Tuning an antibody against a YokE-like PH domain protein

The target is a YokE-like PH domain-containing protein from Bacillales: MRNEQDALSLVRASLKEDEEVRQSLFGTVHLPFMSARRKRKGLLVATNQRLAFYTQQFGTETFEPYDYKEIDAVETRHHYAHGQQVVVQQDGQEQILSAIESANIFDCVNFIQQKI

The starting binder is an antibody Fv: VH: EVQLQESGPSLVKPSQTLSLTCSVTGDSDDVDSWSWIRKFPGNKLEYMGYISARGRIFYHPSLKSRISITRDTSKNQHYLQLSSVTTEDTATYYCANLVLQYWGEGTLVTVSA VL: DIVLTQSPATLSVTPGDSVSLSCRASQSVDIQLHWYQQKSHESPRLLIKYASYSASGIPSRFSGSGSGTDFTLSINSVETEDFGMYFCQQSRSFPFTFGGGTKLEIK

In silico complex, binder last:
Amino acid sequence: MRNEQDALSLVRASLKEDEEVRQSLFGTVHLPFMSARRKRKGLLVATNQRLAFYTQQFGTETFEPYDYKEIDAVETRHHYAHGQQVVVQQDGQEQILSAIESANIFDCVNFIQQKI
Amino acid sequence: EVQLQESGPSLVKPSQTLSLTCSVTGDSDDVDSWSWIRKFPGNKLEYMGYISARGRIFYHPSLKSRISITRDTSKNQHYLQLSSVTTEDTATYYCANLVLQYWGEGTLVTVSA
Amino acid sequence: DIVLTQSPATLSVTPGDSVSLSCRASQSVDIQLHWYQQKSHESPRLLIKYASYSASGIPSRFSGSGSGTDFTLSINSVETEDFGMYFCQQSRSFPFTFGGGTKLEIK
């Protein structure tokens, strides 16, 4: 997937029939893999029902949904070299979106904050 | 378009409990966390506390012994109670959402003998 | 508690002037600093969130900058409707706190 519009179209198949995307961010999703992290272009989507991280790159598709009640915190981090990251604290783990290309980072963070 | 409106008494006597209601109307489906803020004479604002979407309560430490924030989701209302008030609690009280995007009109509460 | 110090306390200007309002935090709030306008007998209105992101419906003459401890709200070409109080607010650490305000008034 090349851009946010393409990614939003692709993620629709993983969403529930009555699920509506309310906020989305396109960037680099950090995925756990063995003892390291893999980085894939993808989406953070916040729907009327839950949060999800979605990737489709290198022949691999991932969809990682998290109910809002499972999320402990959402924050932004400012990296000197990489700009803003969105970090979701879930079950003692961090779910990270970096290199964000979307302009609405703080609208998305505020939306999630109001759901958790 | 979320609309908030405070209601309650405008005059409270010292040592009594101040009780306010915030009524939420309009398209509020995406707003589940609610705050109380007060503005003292002299334009000093204080963030009193909030109730999160999951019902967690966060109070300003200076108020923790006297404050209660609750909600009734079936009525789309949330409430402020502040016990043992003094004249120093005289302020305009506002309800708002957590991120302070939507504010009520405010209600002046005077604490006087 | 994180203390926000706004300066100047009062700023007297003529419509058409461009002005800058300062907010300084006692410790880093990263970019979790927000600006509000409050006119007489009105509720506060969110102008700028996260230091530099304009809220919906806010005129483009309002802009924000800064990170860490030093923040600025800029108003290019002040209009008569802009006079009133301006407050900064941090959401980095609970309890969230407000600055003491800057009064923007007609010269």

The site centers on the target's helical residues F106 to K115 and the following I116, with R22 and K69 also in reach. Numbering is sequential along each chain. Binder residues are marked VH or VL, and unmarked residues are the target's. All structures and outcomes here come from computer prediction, not measurement. Each mutant is compared with the working design, the best so far.

What does VH S52F/R54E/V99Q with VL Y50W do? VH S52 grazes I116, and VH R54 pairs with D72 and hydrogen-bonds to the K69 and I71 backbone. VH V99 rests on N110 and Q114, while VL Y50 lies against F106 and hydrogen-bonds to N110.

Result: The mutant is computed to be highly unfavorable, and the model cannot place it reliably. Repulsion from D72 or crowding by the larger rings may contribute.

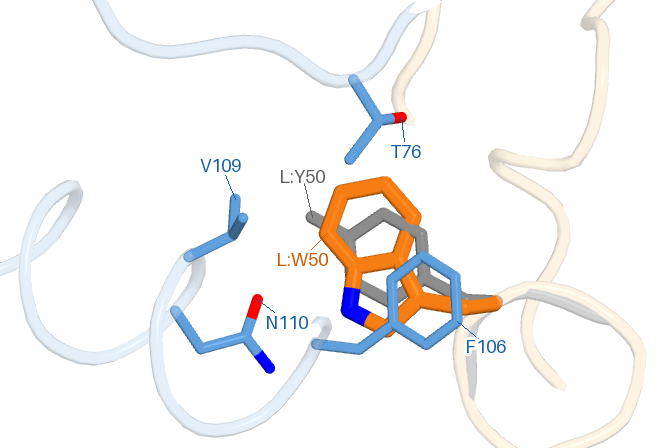
VL Y50W, overlaid on the earlier pose near F106 and N110, with the old side chain gray, the new one orange and target residues blue. Only one of the repeated predictions is pictured each time, with dashes for its possible hydrogen bonds; the text follows the consensus of the predictions, so the two can differ.

How about VH S52T/A53V with VL K49R/Y50S? Alongside VH S52 and VL Y50, this changes VH A53, which nestles against K115 and I116 and shares a backbone hydrogen bond with I116, and VL K49, which forms a salt bridge with D107.

Result: It is expected to hurt badly, leaving no trustworthy pose. Serine cannot cover F106 as a ring does, and branched valine may crowd the backbone pairing.

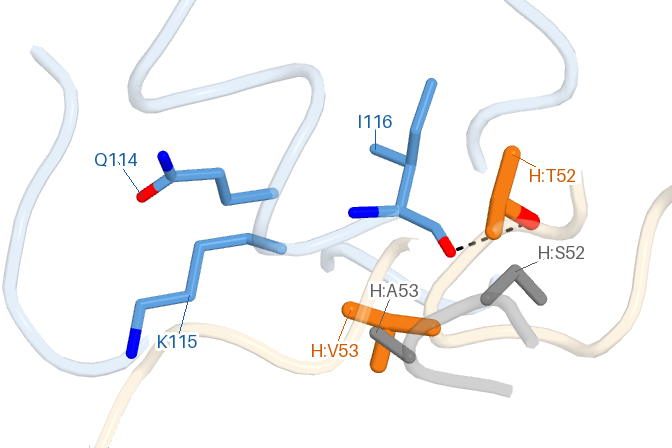
VH S52T/A53V beside Q114, K115 and I116.

What if VH A53V comes with VL D30P/K49P/Y53H instead? VL D30 has no steady partner, VL K49 pairs with D107, and VL Y53 touches F106 and hydrogen-bonds to D107.

Result: The combination is predicted to be severely damaging, and its placement is uncertain. Proline removes the charge facing D107 and may distort the backbone.

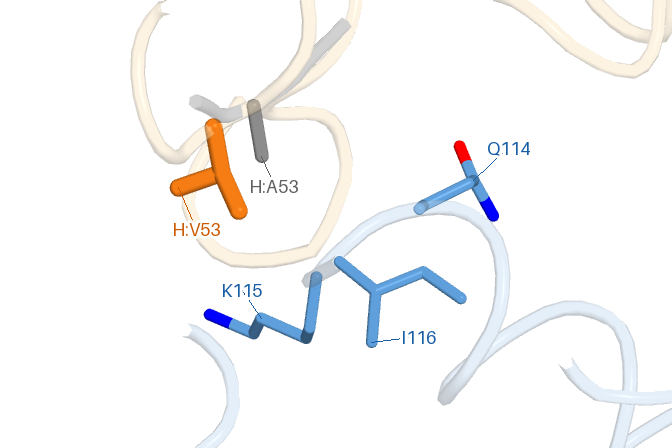
VH A53V beside Q114, K115 and I116.

How does VH D30W/V31I fare? VH D30 forms a salt bridge with R22 and leans on F111, and VH V31 brushes Q114.

Result: It is predicted to destabilize the complex greatly, with no dependable pose. Tryptophan adds bulk and cannot balance the charge of R22, a plausible cause.

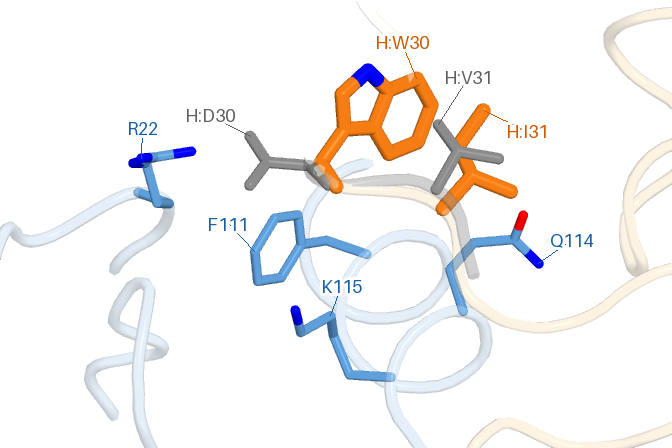
VH D30W/V31I near R22, F111, Q114 and K115.

And VH D29I/D32Y? Both aspartates engage K115, VH D29 through a backbone hydrogen bond and VH D32 through a salt bridge.

Result: This pair is computed to be very unfavorable, and no clear binding mode emerges. Trading both acids for bulkier, uncharged residues may poorly suit the neighboring lysine.

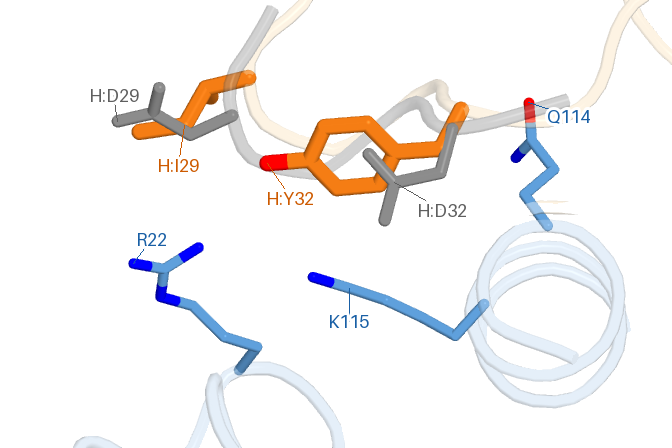
VH D29I/D32Y near R22, Q114 and K115.

What follows from VH D29E/D30V with VL Y50I/Y53G? The aspartates meet K115 and R22, respectively, and both tyrosines lie against F106.

Result: The mutations are expected to hurt greatly, and the pose is unresolved. Losing both rings and the partner for R22 probably weakens separate parts of the interface.

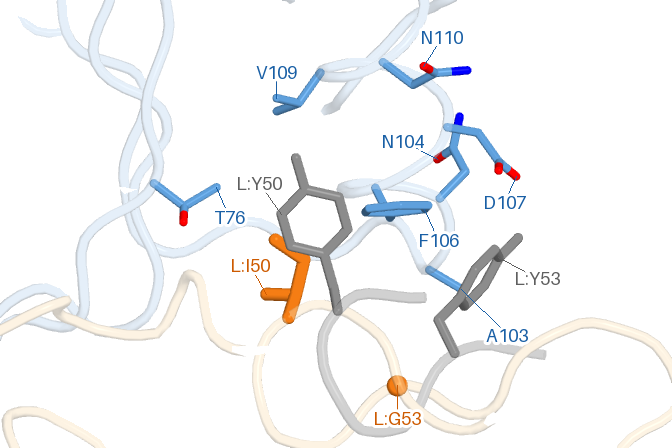
VL Y50I/Y53G near F106, D107 and N110.

What about VH S52R with VL Q32K? VH S52 only skims I116, and VL Q32 makes no lasting contact.

Result: The pair is predicted to be advantageous and becomes the working design. VH R52 hydrogen-bonds to Q113 and to the backbone of Q113 and I116, and lies along I116. VH N97 also settles against Q114, and VL K49 against F106. Arginine's reach and hydrogen-bond donors suit the exposed carbonyls at a helix end. That is a likely explanation, since VL K32 has no steady contact here, but neither mutation is tested alone.

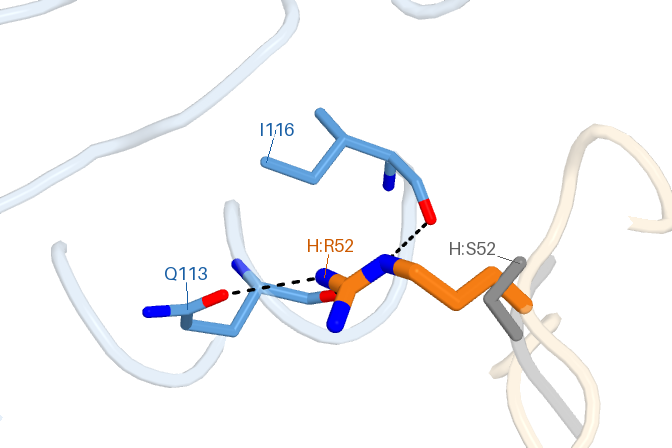
VH S52R beside Q113 and I116.

How does VH S33R/A53L/L98G compare? VH S33 hydrogen-bonds to the Q114 backbone, VH A53 pairs with the I116 backbone, and VH L98 touches Q113.

Result: It is predicted to be highly damaging, without a credible pose. Large side chains may not fit where the chains approach so closely, and glycine has no side chain to offer Q113.

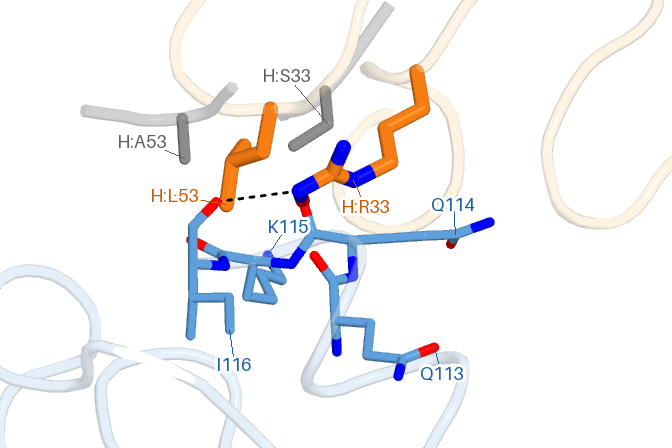
VH S33R/A53L near Q113 through I116.

What happens with VH I57T and VL Y50F? VH I57 has no regular partner, while VL Y50 touches F106 and N110 and hydrogen-bonds to the latter.

Result: The mutant is predicted to be tolerated, with no real gain, so it is not kept. VL F50 touches both residues without the hydrogen bond, suggesting that the ring matters more than the hydroxyl. VH T57 stays uninvolved. Elsewhere, VH D32 settles against K115 and VH R54 loses its bond to I71.

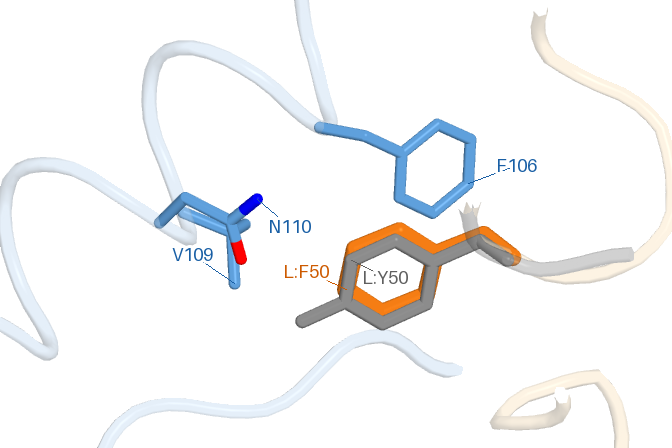
VL Y50F beside F106, V109 and N110.

What is the effect of VH R52I/R54S with VL K49N? The first arginine bonds to Q113 and I116, the second reaches K69, I71 and D72, and the lysine meets F106 and D107.

Result: This is computed to be strongly unfavorable, and the model finds no convincing arrangement. Isoleucine cannot supply arginine's hydrogen bonds, and the charges facing D72 and D107 vanish together, so the cause may be shared.

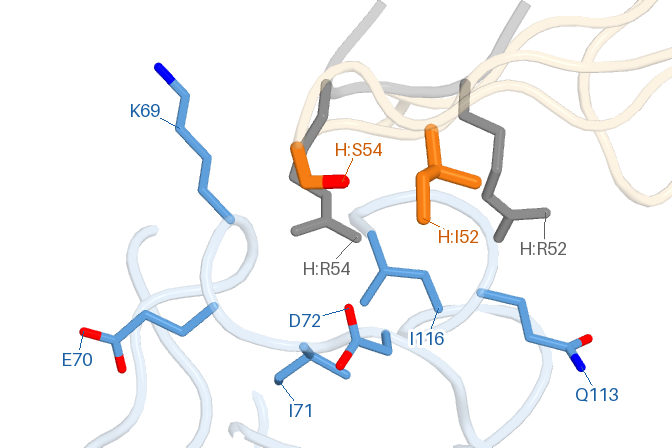
VH R52I/R54S near K69, I71, D72, Q113 and I116.

What if VL Y50F is paired with VH R56K? The tyrosine meets F106 and N110, while VH R56 holds no steady contact.

Result: The pair is expected to make little difference and is set aside. VH K56 stays free, and VL F50 keeps only the F106 contact, again suggesting that the hydroxyl is dispensable.

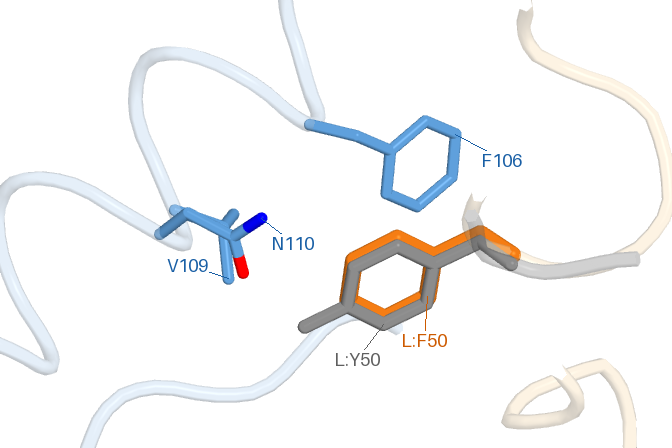
VL Y50F beside F106, V109 and N110.

And VL Y50F with VH D32Q/R54V? VH D32 has a salt bridge with K115 and a backbone hydrogen bond with Q114. VH R54 still engages K69, I71 and D72.

Result: This mutant is predicted to stabilize the complex and becomes the working design. VH Q32 keeps the backbone bond, VH V54 rests on K69, and VL F50 stays on F106. VH D30 takes over the salt bridge to K115, while VH S33 loses its Q114 bond and VL K49 leaves F106. Since VL Y50F appeared neutral before, the VH mutations probably supply the gain. Valine may suit the hydrocarbon stem of K69 without bringing a like charge near it.

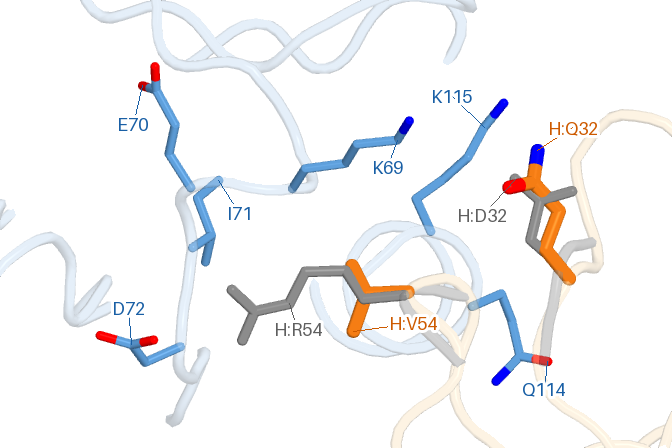
VH D32Q/R54V near K69, D72, Q114 and K115.

What comes of VH S28T/W34Y with VL D30E/I31V? Only VL I31 has a steady contact, with F106.

Result: The set is computed to be favorable and is carried forward as the working design. VL E30 grazes T76, VL V31 lightly touches Q84 and F106, and the new VH residues have no steady partners. Some packing on K115 and Q114 is lost, so the contacts do not explain the gain.

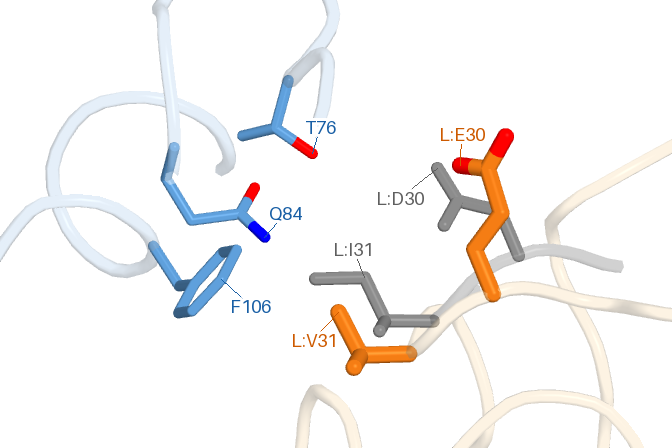
VL D30E/I31V near T76, Q84 and F106.

How does VH Q32E/R52S with VL F50Y perform? VH Q32 pairs with the Q114 backbone, VH R52 holds Q113 and I116, and VL F50 touches F106.

Result: It is expected to hurt considerably, and no reliable pose remains. Losing arginine's hydrogen bonds is a plausible cause, although the starting design had a pose with serine there.

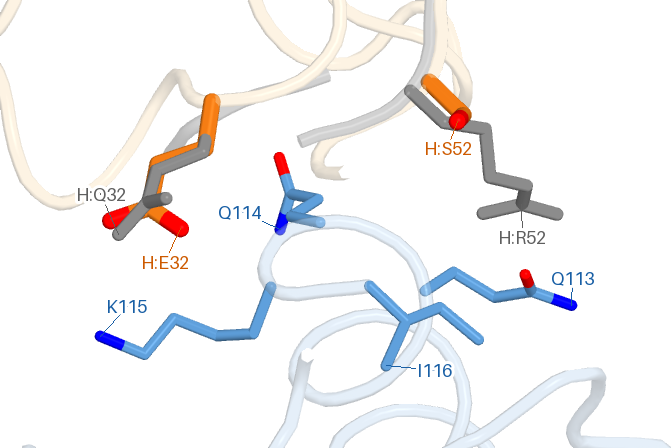
VH Q32E/R52S, overlaid on the earlier pose near Q113 through I116.

What about VH D29R/S33V with VL Y53G? VH D29 bonds to K115, VH S33 now bonds to the backbone of Q113, Q114 and I116, and VL Y53 covers F106.

Result: A large destabilization is predicted, with the binding mode left unclear. Valine lacks serine's hydroxyl, arginine may repel K115, and glycine removes a ring from F106.

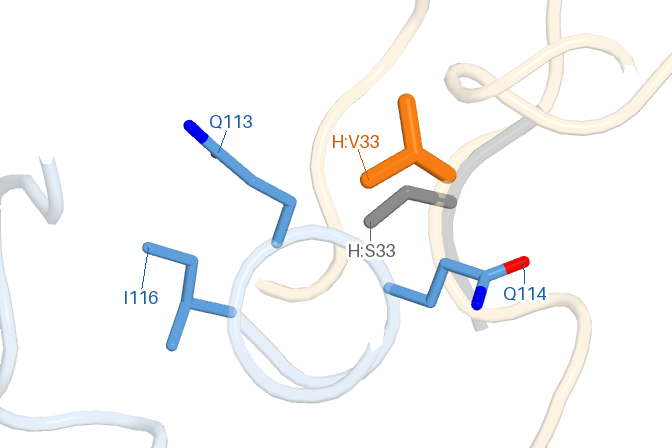
VH S33V, overlaid on the earlier pose near Q113, Q114 and I116.

What does VH R56K/Q101E change? VH R56 has no steady partner, and VH Q101 just reaches Q114.

Result: It is predicted to be tolerated but offers no advantage, and is not adopted. Neither new residue holds a contact, consistent with both positions being peripheral.

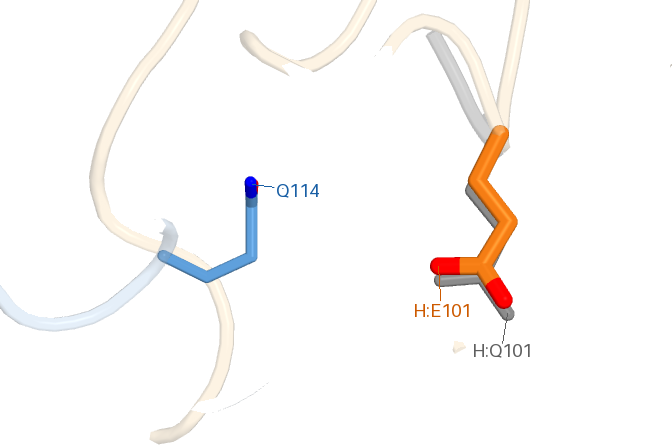
VH Q101E near Q114.

And VH S33D/Q101R? The serine bonds to the target backbone at the helix end, and the glutamine brushes Q114.

Result: This mutant is computed to be very unfavorable and cannot be placed with confidence. Aspartate is a poor partner for backbone carbonyls, though the added arginine could also interfere.

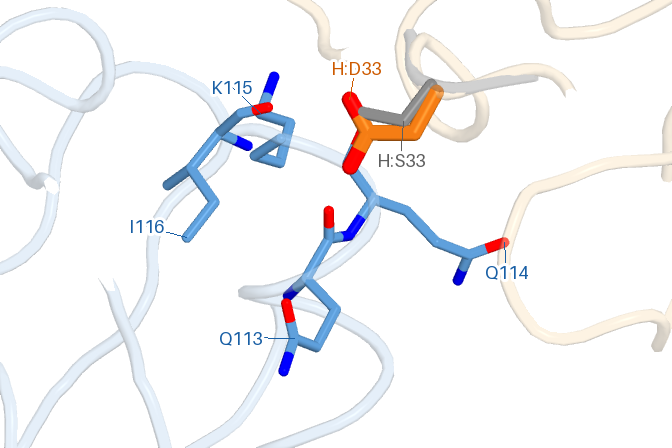
VH S33D, overlaid on the earlier pose near Q113 through I116.

What happens with VH D30T/Y102F and VL F50Y/Y53F? VH D30 pairs with R22 and touches F111, VH Y102 skims Q114, and both VL rings lie on F106.

Result: The mutant is predicted to be severely damaging and is dropped. VH T30 keeps F111 but loses the R22 salt bridge, and VH V31 slips off Q114. VH F102 still skims Q114, both VL rings stay on F106, and VL Y50 regains its bond to N110. The lost salt bridge is the likeliest cause, though it is not isolated.

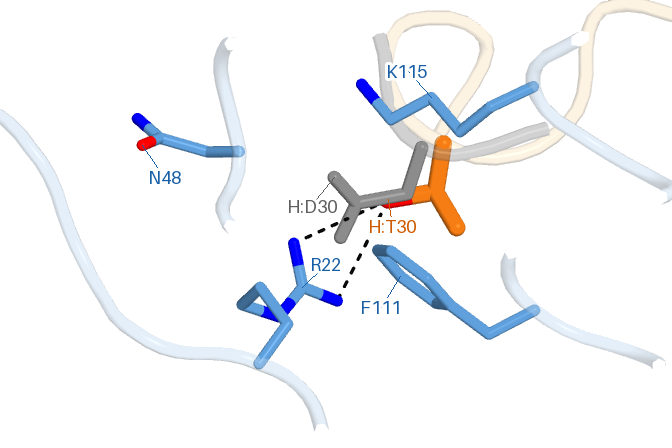
VH D30T near R22, F111 and K115.

The best design carries VH S28T/D32Q/W34Y/S52R/R54V and VL D30E/I31V/Q32K/Y50F: VH: EVQLQESGPSLVKPSQTLSLTCSVTGDTDDVQSYSWIRKFPGNKLEYMGYIRAVGRIFYHPSLKSRISITRDTSKNQHYLQLSSVTTEDTATYYCANLVLQYWGEGTLVTVSA VL: DIVLTQSPATLSVTPGDSVSLSCRASQSVEVKLHWYQQKSHESPRLLIKFASYSASGIPSRFSGSGSGTDFTLSINSVETEDFGMYFCQQSRSFPFTFGGGTKLEIK

It is predicted to be far more favorable than the start, with moderate confidence in its interface.

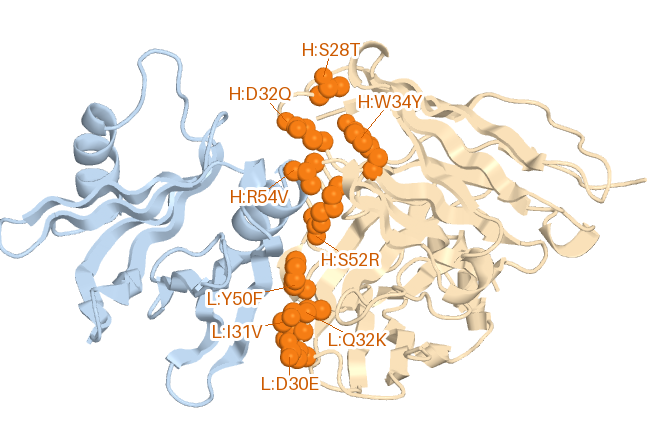
The final complex, with the target pale blue, the binder pale orange and side chains that differ from the start as orange spheres.

Against this target, the predictions favor a close grip on Q113 through I116. Arginine at VH 52 and serine at VH 33 supply hydrogen bonds, alanine at VH 53 and glutamine at VH 32 pair backbone to backbone, and VH N97 and V99 meet Q114. Around that grip, the predictions favor aspartate at VH 30 for R22, valine at VH 54 for K69, lysine at VL 49 for D107, and aromatic rings at VL 50 and 53 for F106. In the best design, VL K32 also reaches the T76 backbone.

The predictions argue against enlarging VH 33 or 53, replacing the aspartates at VH 29 or 30, removing the charge at VL 49, or stripping the rings from F106. Every mutant combines mutations, so these preferences for single positions remain inferences.